Mutating a nanobody against a Caldicellulosiruptor reverse transcriptase-like protein

The target was a reverse transcriptase-like protein from Caldicellulosiruptor, or possibly one domain of it.

Target sequence: MYKGYFDGASKGNPGPAGAGIVIVNPAGNVMLEYSKELGIKTNNEAEYLALIELLQKALELGIKELEIMGDSQLVINQVFGDWNINMPHLYALYEQATELLEKFDKVKARWIPREKNQLADSLSNSAITKPPPNIFPAEKLEQITDHIFIAHGTEDYAVDVLHKACTCPDFTHRRRECKHLLAAYRVVDKSKKEIETTT

Starting nanobody, numbered sequentially along the chain: QVQLVESGGGLVQAGDSLRLSCAASGRARFEYDMGWFRQAPGKERERVASIDWDGEETDYADSVKGRFTISRDNAKRTLYLQMNTLKPEDTAVYYCAAELNGRPLYWGQGTQVTVSS

In silico complex, binder last:
């Protein structure tokens, strides 16, 4: 039977996250080592996404009978055991994993301690990079005045570079620089550099 | 949900043999490690035997080694316990369980085995 190992890792909860996947054939030889950047995720989201990646990669390889191993007690017990899933965002990932599992002929799962999941853990951690720059596209900024922009994101937000404020939920909740402010700063700073070099 | 139903218990004499069965239903694609447990009156439930999901690894309590044999037929989704050379101290309610990492997740309702001297 093929063996699949998965690990999800994050630097912070939430934080920069990665998935690590190892598939071992019945002869005991590693046939796949795979890692993937996940962006900003919680620990549990990263573990669920790593399981989903394992299942997808196994199916791509034509594997229909799989022993699944991971060091997340929550994921193993929610998917294969009897633990309840009370968080809506985890339930959505559970449903994705379950849909993929239905495509297998036979599955078995085992929780393993982290020290027995070292290769998958190494792959997940090596996949972690700096978060993708949280770059708001400049083409979605509309400049109204020298200091005021409208950011056309999920909704329209007012951005004031003079007072260093934005009306978006991220700024109003956290009171620190959001991606809209940073994007507007780049426009203002670029304009300053162009003026300085042309005159 | 996995449902487990034991059968094959009864009243026998010391030295007799008995074969217990445990039929599993639900979650047909998922394979679990399995175990037989027993509980004598006034005692704690104890593990008697265990078998891994594909039947390759088995383990037994010292009190039953050489007398009891655990086996499984995954095509029939059925677990077995062959009990030979039964003793009065084997008298108990016998339970099958589906397990994850040695932790029972699903239990049967149990079947009584009574061994008279």
């Amino acid at each position: 039977m093929y063996k699949g190992y998965f690990d999800g890792a994050s630097k912070g909860n939430p934080g920069p996250a990665g998935a690590g996947i190892v598939i071992v054939n019945p002869a005991g030889n590693v046939m796949l080592e795979y890692s993937k950047e996940l962006g900003i995720k919680t620990n549990n989201e990263a573990e669920y996404l790593a399981l989903i990646e394992l299942l997808q990669k196994a199916l791509e390889l034509g594997i229909k009978e799989l022993e699944i191993m991971g060091d997340s007690q929550l994921v193993i017990n929610q998917v294969f055991g009897d633990w309840n899933i009370n968080m809506p965002h985890l339930y959505a990932l559970y449903e994705q994993a379950t849909e993929l599992l239905e495509k297998f002929d036979k599955v078995k799962a085992r929780w393993i301690p982290r020290e027995k999941n070292q290769l998958a853990d190494s792959l997940s951690n090596s996949a972690i990079t700096k978060p993708p720059p949280n770059i708001f596209p400049a083409e979605k900024l509309e400049q109204i005045t020298d200091h005021i922009f409208i950011a056309h994101g999920t909704e329209d937000y007012a951005v004031d570079v003079l007072h260093k404020a934005c009306t978006c939920p991220d700024f109003t909740h956290r009171r620190r620089e959001c991606k809209h402010l940073l994007a507007a700063y780049r426009v203002v700073d670029k304009s300053k550099k162009e003026i300085e070099t042309t005159t | 949900q996995v449902q487990l139903v034991e059968s094959g218990g009864g009243l026998v004499q010391a030295g007799d043999s008995l074969r217990l069965s445990c039929a599993a239903s639900g979650r047909a694609r998922f394979e679990y490690d399995m175990g037989w447990f027993r509980q004598a009156p006034g005692k704690e439930r104890e593990r008697v035997a265990s078998i891994d999901w594909d039947g390759e690894e088995t383990d037994y309590a010292d009190s039953v080694k050489g007398r009891f044999t655990i086996s499984r037929d995954n095509a029939k989704r059925t677990l077995y316990l062959q009990m030979n050379t039964l003793k009065p101290e084997d008298t108990a309610v016998y339970y099958c369980a589906a397990e994850l990492n040695g932790r029972p997740l699903y239990w049967g309702q149990g079947t009584q085995v009574t061994v008279s001297s």

Every structure and outcome here was predicted by computer, and none was measured.

The first variant changed the nanobody's Arg29 to Asn, in the CDR1 loop. The arginine had rested against the target's Glu102 and hydrogen-bonded to the backbone of Phe104, while its own backbone paired with Val107. Computed binding went up, and this variant became the parent, the design on which further mutations were built. Asn29 gave up Glu102, kept the other bonds and added one to the backbone of the target's Leu101. A short amide probably suits this stretch of exposed backbone.

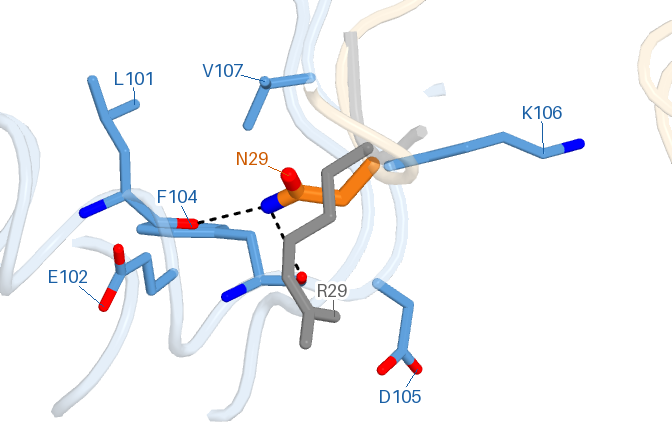
Arg29 to Asn beside the target's Leu101, Glu102 and Phe104, with the old side chain gray, the new one orange and target residues blue. Dashes in these pictures mark polar contacts in a single prediction; the discussion ignores those that don't recur across predictions.

Next came Phe30 to Ile, replacing a ring that lay against the target's Phe80, Leu101 and Val107. Computed binding held steady, and the parent was kept. Isoleucine lost Leu101 but still reached the other two, suggesting that this hydrophobic patch does not strictly need an aromatic partner.

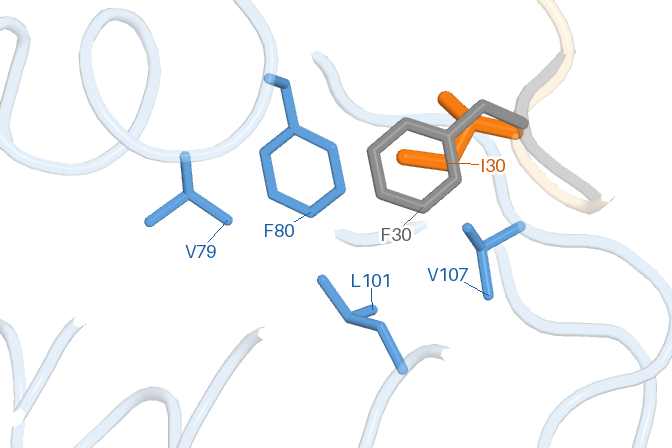
Phe30 to Ile among the target's Phe80, Leu101 and Val107.

In the CDR3 loop, Asn101 to Tyr altered a residue that touched the target's Trp111 and hydrogen-bonded to its backbone. Computed binding went down sharply. The variant could not be placed reliably on the target, so its contacts are unknown, but the large ring may not have fitted where the amide sat.

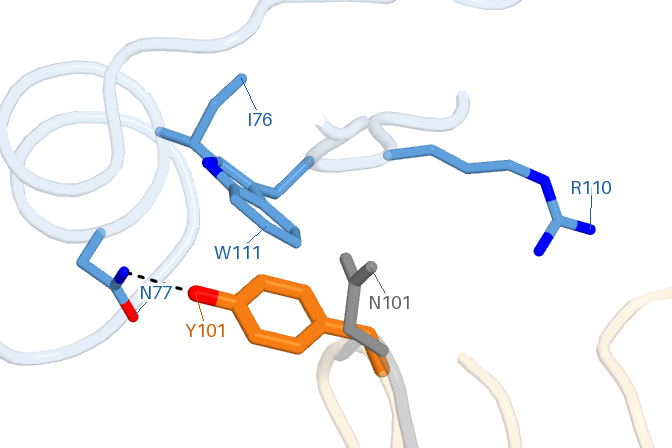
Asn101 to Tyr near the target's Arg110 and Trp111.

Asn29 to Val exchanged the side chain that bonded to the target backbone at Leu101 and Phe104. The result was a large drop in computed binding, with no dependable structure of the complex. Valine's side chain cannot form hydrogen bonds, which may have left those backbone groups without a partner.

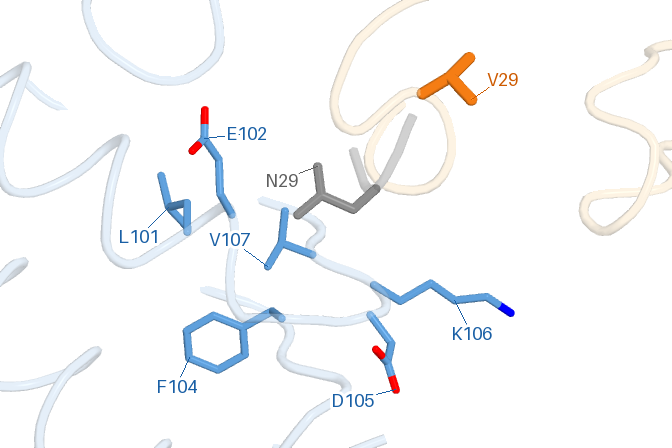
Asn29 to Val, overlaid on the parent's pose, near the target's Leu101 and Phe104.

One variant combined Ala28 to Thr with Leu105 to Val. Ala28 had no consistent contact, while Leu105, in CDR3, sat against the target's Gly81. Computed binding went up, and both mutations passed into the parent. Thr28 also stayed out of regular contact, but Val105 touched Asp82 as well as Gly81. Elsewhere, the nanobody's Leu100 gained the target's Phe80, and its Arg27 traded a bond to Val79 for contact with Thr98. The smaller valine may have let the loops settle differently, though neither mutation was tested alone.

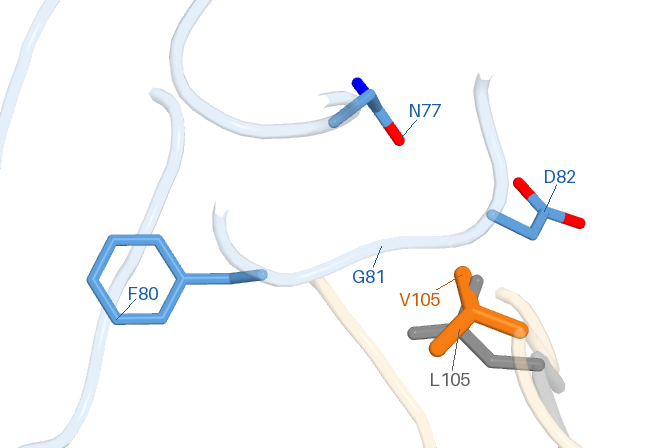
Leu105 to Val beside the target's Gly81 and Asp82.

Asn101 to Asp put an acid in place of the amide bonded to the target's Trp111 backbone. Computed binding fell steeply, and no clear binding arrangement emerged. The two residues are almost the same shape, so the likely cause was the added charge or the loss of a hydrogen bond donor.

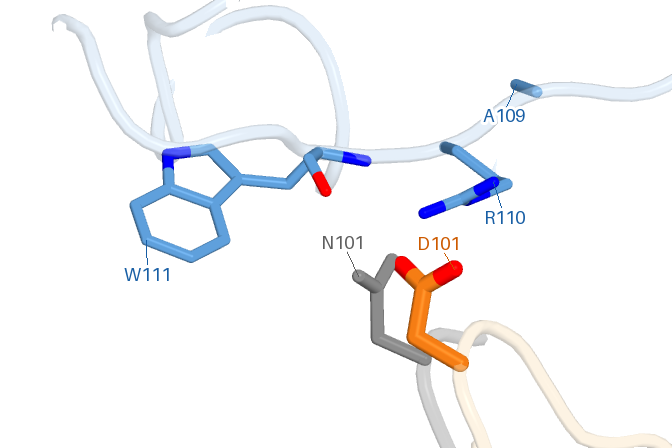
Asn101 to Asp, overlaid on the parent's pose, near the target's Arg110 and Trp111.

Back in CDR1, Glu31 to Leu changed a residue that lay along the target's Lys106 and paired backbone to backbone with Val107. Computed binding went far down, leaving the complex uncertain. Leucine's shape may be a poor match for this site at the edge of a target strand.

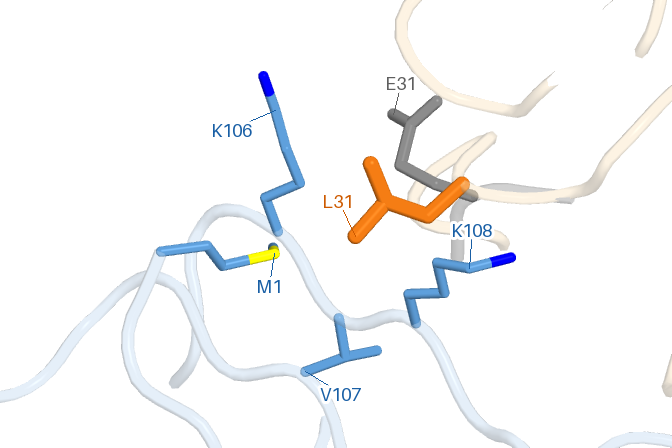
Glu31 to Leu, overlaid on the parent's pose, beside the target's Lys106 and Val107.

Leu100 to Arg replaced a CDR3 side chain nestled against the target's Ile76 and Phe80. This sent computed binding down heavily, and the nanobody's position could no longer be trusted. Pressing a long, charged side chain onto that hydrophobic surface was probably costly.

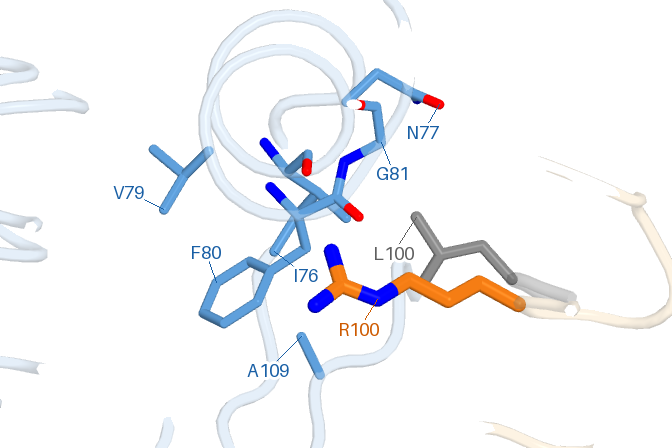
Leu100 to Arg, overlaid on the parent's pose, near the target's Ile76 and Phe80.

The next mutation was Asp33 to Tyr, at a CDR1 residue that formed a salt bridge with the target's Lys108. Computed binding dropped a long way, with no convincing complex to inspect. Either the lost charge or the added bulk could have been responsible, and this variant alone could not separate them.

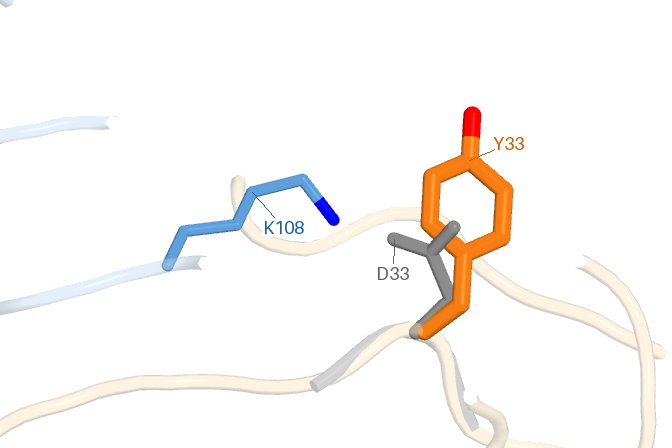
Asp33 to Tyr, overlaid on the parent's pose, beside the target's Lys108.

Asn29 to Met put a flexible side chain where the amide bonded to the target's Leu101 and Phe104. Computed binding went down sharply, and the placement was unreliable. Methionine is unbranched yet fared like valine, which points to missing polarity more than to shape.

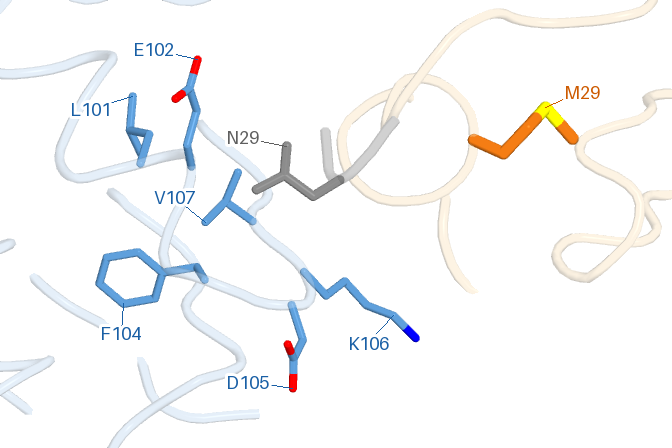
Asn29 to Met, overlaid on the parent's pose, near the target's Leu101 and Phe104.

Glu31 to Ile revisited the residue lying against the target's Lys106 and paired with Val107. Computed binding went up, making this the new parent. Ile31 made the same contacts as glutamate, so contacts do not explain the gain. One possibility is that isoleucine, which branches closer to the backbone than leucine, favors the extended shape needed for strand pairing. Hydrophobicity alone would not account for the opposite results of the two isomers.

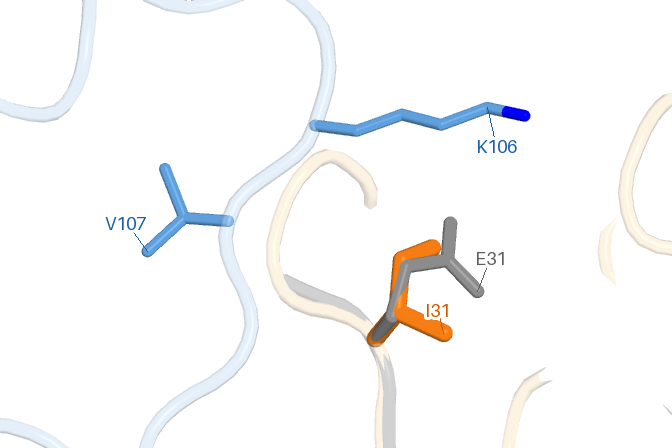
Glu31 to Ile beside the target's Lys106 and Val107.

Arg103 to Thr shortened a CDR3 residue that hydrogen-bonded to the target's Asn77 and formed a salt bridge with Asp82. Computed binding went down, so arginine stayed. Threonine made no lasting contact, presumably because it lacked both the reach and the positive charge.

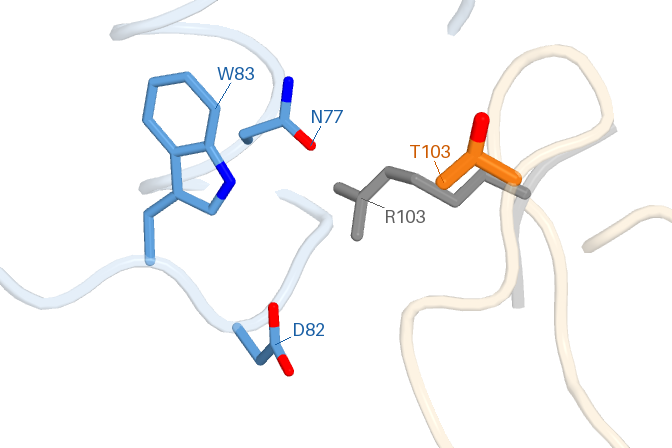
Arg103 to Thr near the target's Asn77 and Asp82.

Asp33 to Ala trimmed a side chain that, in the current parent, only grazed the target's Lys108. Computed binding was essentially unchanged, and the mutation was not carried forward. Alanine had no regular target partner. The charge therefore seemed dispensable in this parent, making bulk the likelier problem with the earlier tyrosine.

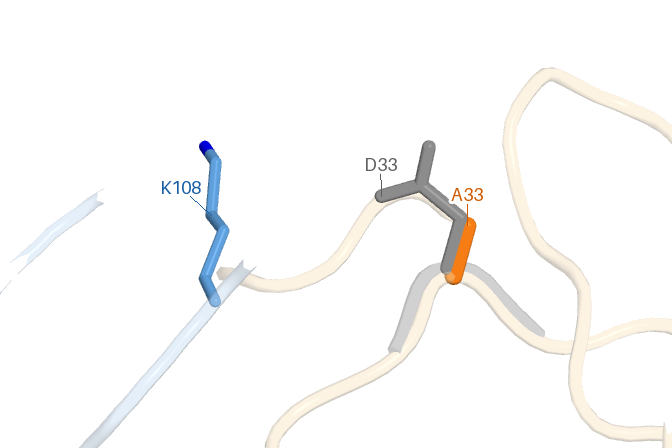
Asp33 to Ala beside the target's Lys108.

Arg27 to His and Phe30 to Tyr were tried together in CDR1. The arginine had touched the target's Thr98, and the phenylalanine its Phe80 and Leu101. Computed binding stayed level, and the parent stood. His27 only brushed Tyr94 and Thr98, while Tyr30 kept the ring's contacts and added Val107. The nanobody's Gln1 also lost a hydrogen bond to the target's Tyr94. Both mutations may have been harmless, or their effects may have cancelled.

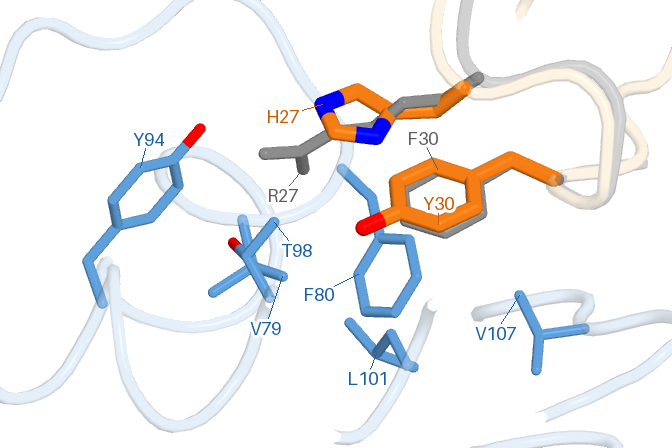
Arg27 to His and Phe30 to Tyr near the target's Phe80, Tyr94, Thr98 and Leu101.

Another pair was Asn101 to Ser and Tyr106 to Val, at CDR3 residues bonded to the target backbone at Trp111 and Gly81, respectively. Computed binding hardly moved, and neither was kept. Ser101 skimmed Arg110 and Trp111, and Val106 rested on Gly81. The nanobody's Gln1 shifted from the target's Tyr94 to Gln78, Asp82 and Trp83, while its Trp53 lost Met1 and Lys108. A small, neutral serine may fit where tyrosine and aspartate did not, although the other changes could have masked a cost.

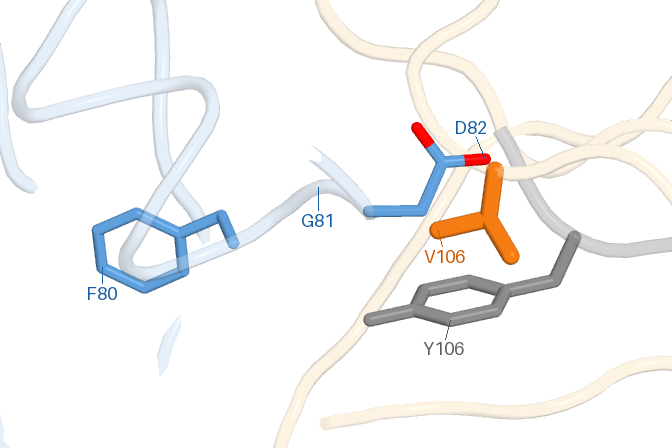
Tyr106 to Val beside the target's Phe80, Gly81 and Asp82.

Asn29 to Phe brought a ring to the position bonded to the target's Leu101 and Phe104. Computed binding fell far below the parent's, without a credible bound structure. Together with valine and methionine, this suggested that the site rejects hydrophobic side chains across a range of sizes.

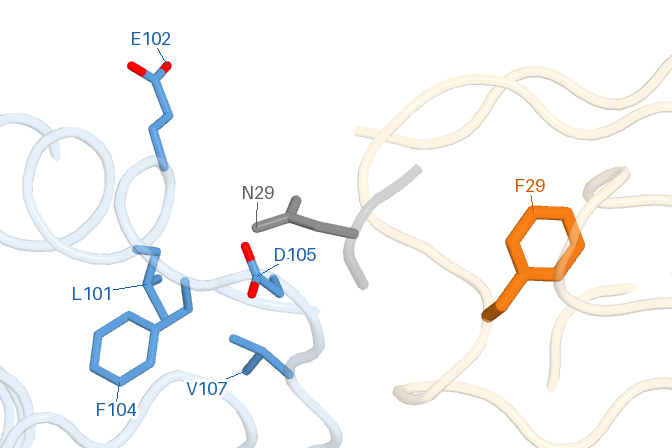
Asn29 to Phe, overlaid on the parent's pose, near the target's Leu101 and Phe104.

Val105 to Tyr enlarged the residue sitting against the target's Gly81 and Asp82. Computed binding went down steeply, and the prediction settled on no firm arrangement. Leucine and valine had both been accommodated, so the longer, rigid side chain probably crowded this target loop.

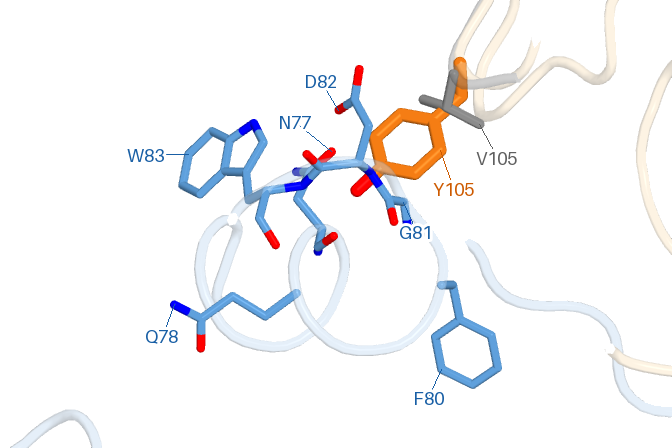
Val105 to Tyr, overlaid on the parent's pose, near the target's Gly81 and Asp82.

Asn29 to Lys swapped the amide facing the target's Leu101 and Phe104 for a long, charged side chain. Computed binding remained about the same, and asparagine was retained. Lys29 lost the Leu101 bond but kept those to Phe104 and Val107, and it lay against the acidic Glu102 and Asp105. Meanwhile, the nanobody's Arg27 left the target's Thr98 for the Val79 backbone. Like asparagine and arginine, lysine has a side chain that donates hydrogen bonds, which likely explains why it was tolerated.

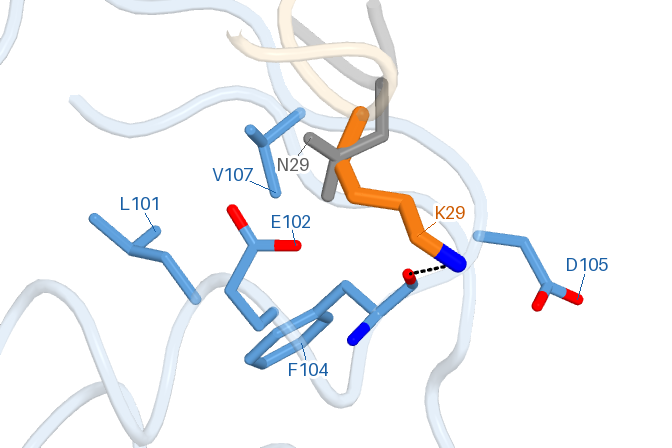
Asn29 to Lys near the target's Glu102, Phe104 and Asp105.

The best design overall carried Ala28 to Thr, Arg29 to Asn, Glu31 to Ile and Leu105 to Val. Its computed binding was far above that of the starting nanobody, and its interface was predicted with confidence.

Final sequence: QVQLVESGGGLVQAGDSLRLSCAASGRTNFIYDMGWFRQAPGKERERVASIDWDGEETDYADSVKGRFTISRDNAKRTLYLQMNTLKPEDTAVYYCAAELNGRPVYWGQGTQVTVSS

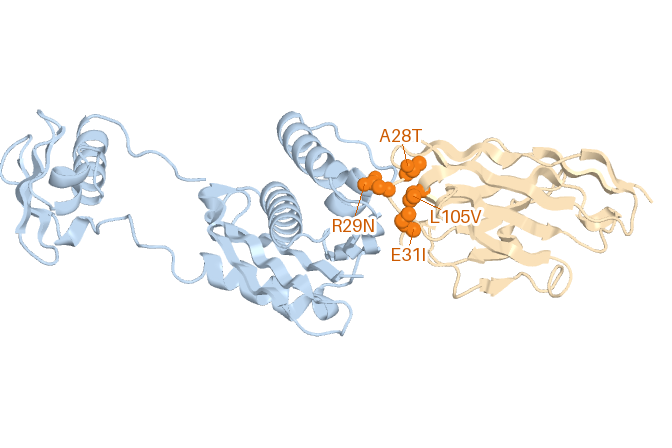
The whole final complex, with the target pale blue, the nanobody pale orange and the side chains that differ from the start as orange spheres.

Against this target, the predictions favor an interface carried mainly by CDR1 and CDR3. In CDR1, the backbones of residues 29 and 31 pair with the target's Val107. Position 29 prefers a hydrogen bond donor, with Asn or Lys doing best, and position 31 prefers Ile. Between them, a hydrophobic residue at 30, either Phe or Ile, covers the patch around the target's Phe80.

In CDR3, the predictions favor Leu100 against the target's Ile76 and Phe80, a small, neutral polar residue such as Asn101 beside its Trp111, and Arg103 reaching its Asn77 and Asp82. A compact aliphatic residue suits position 105, although valine's advantage was seen only alongside Thr28. The choices to avoid, going by computed binding, are hydrophobic side chains at 29, Leu at 31, Arg at 100, Asp at 101, Thr at 103, and a bulky Tyr at 33, 101 or 105.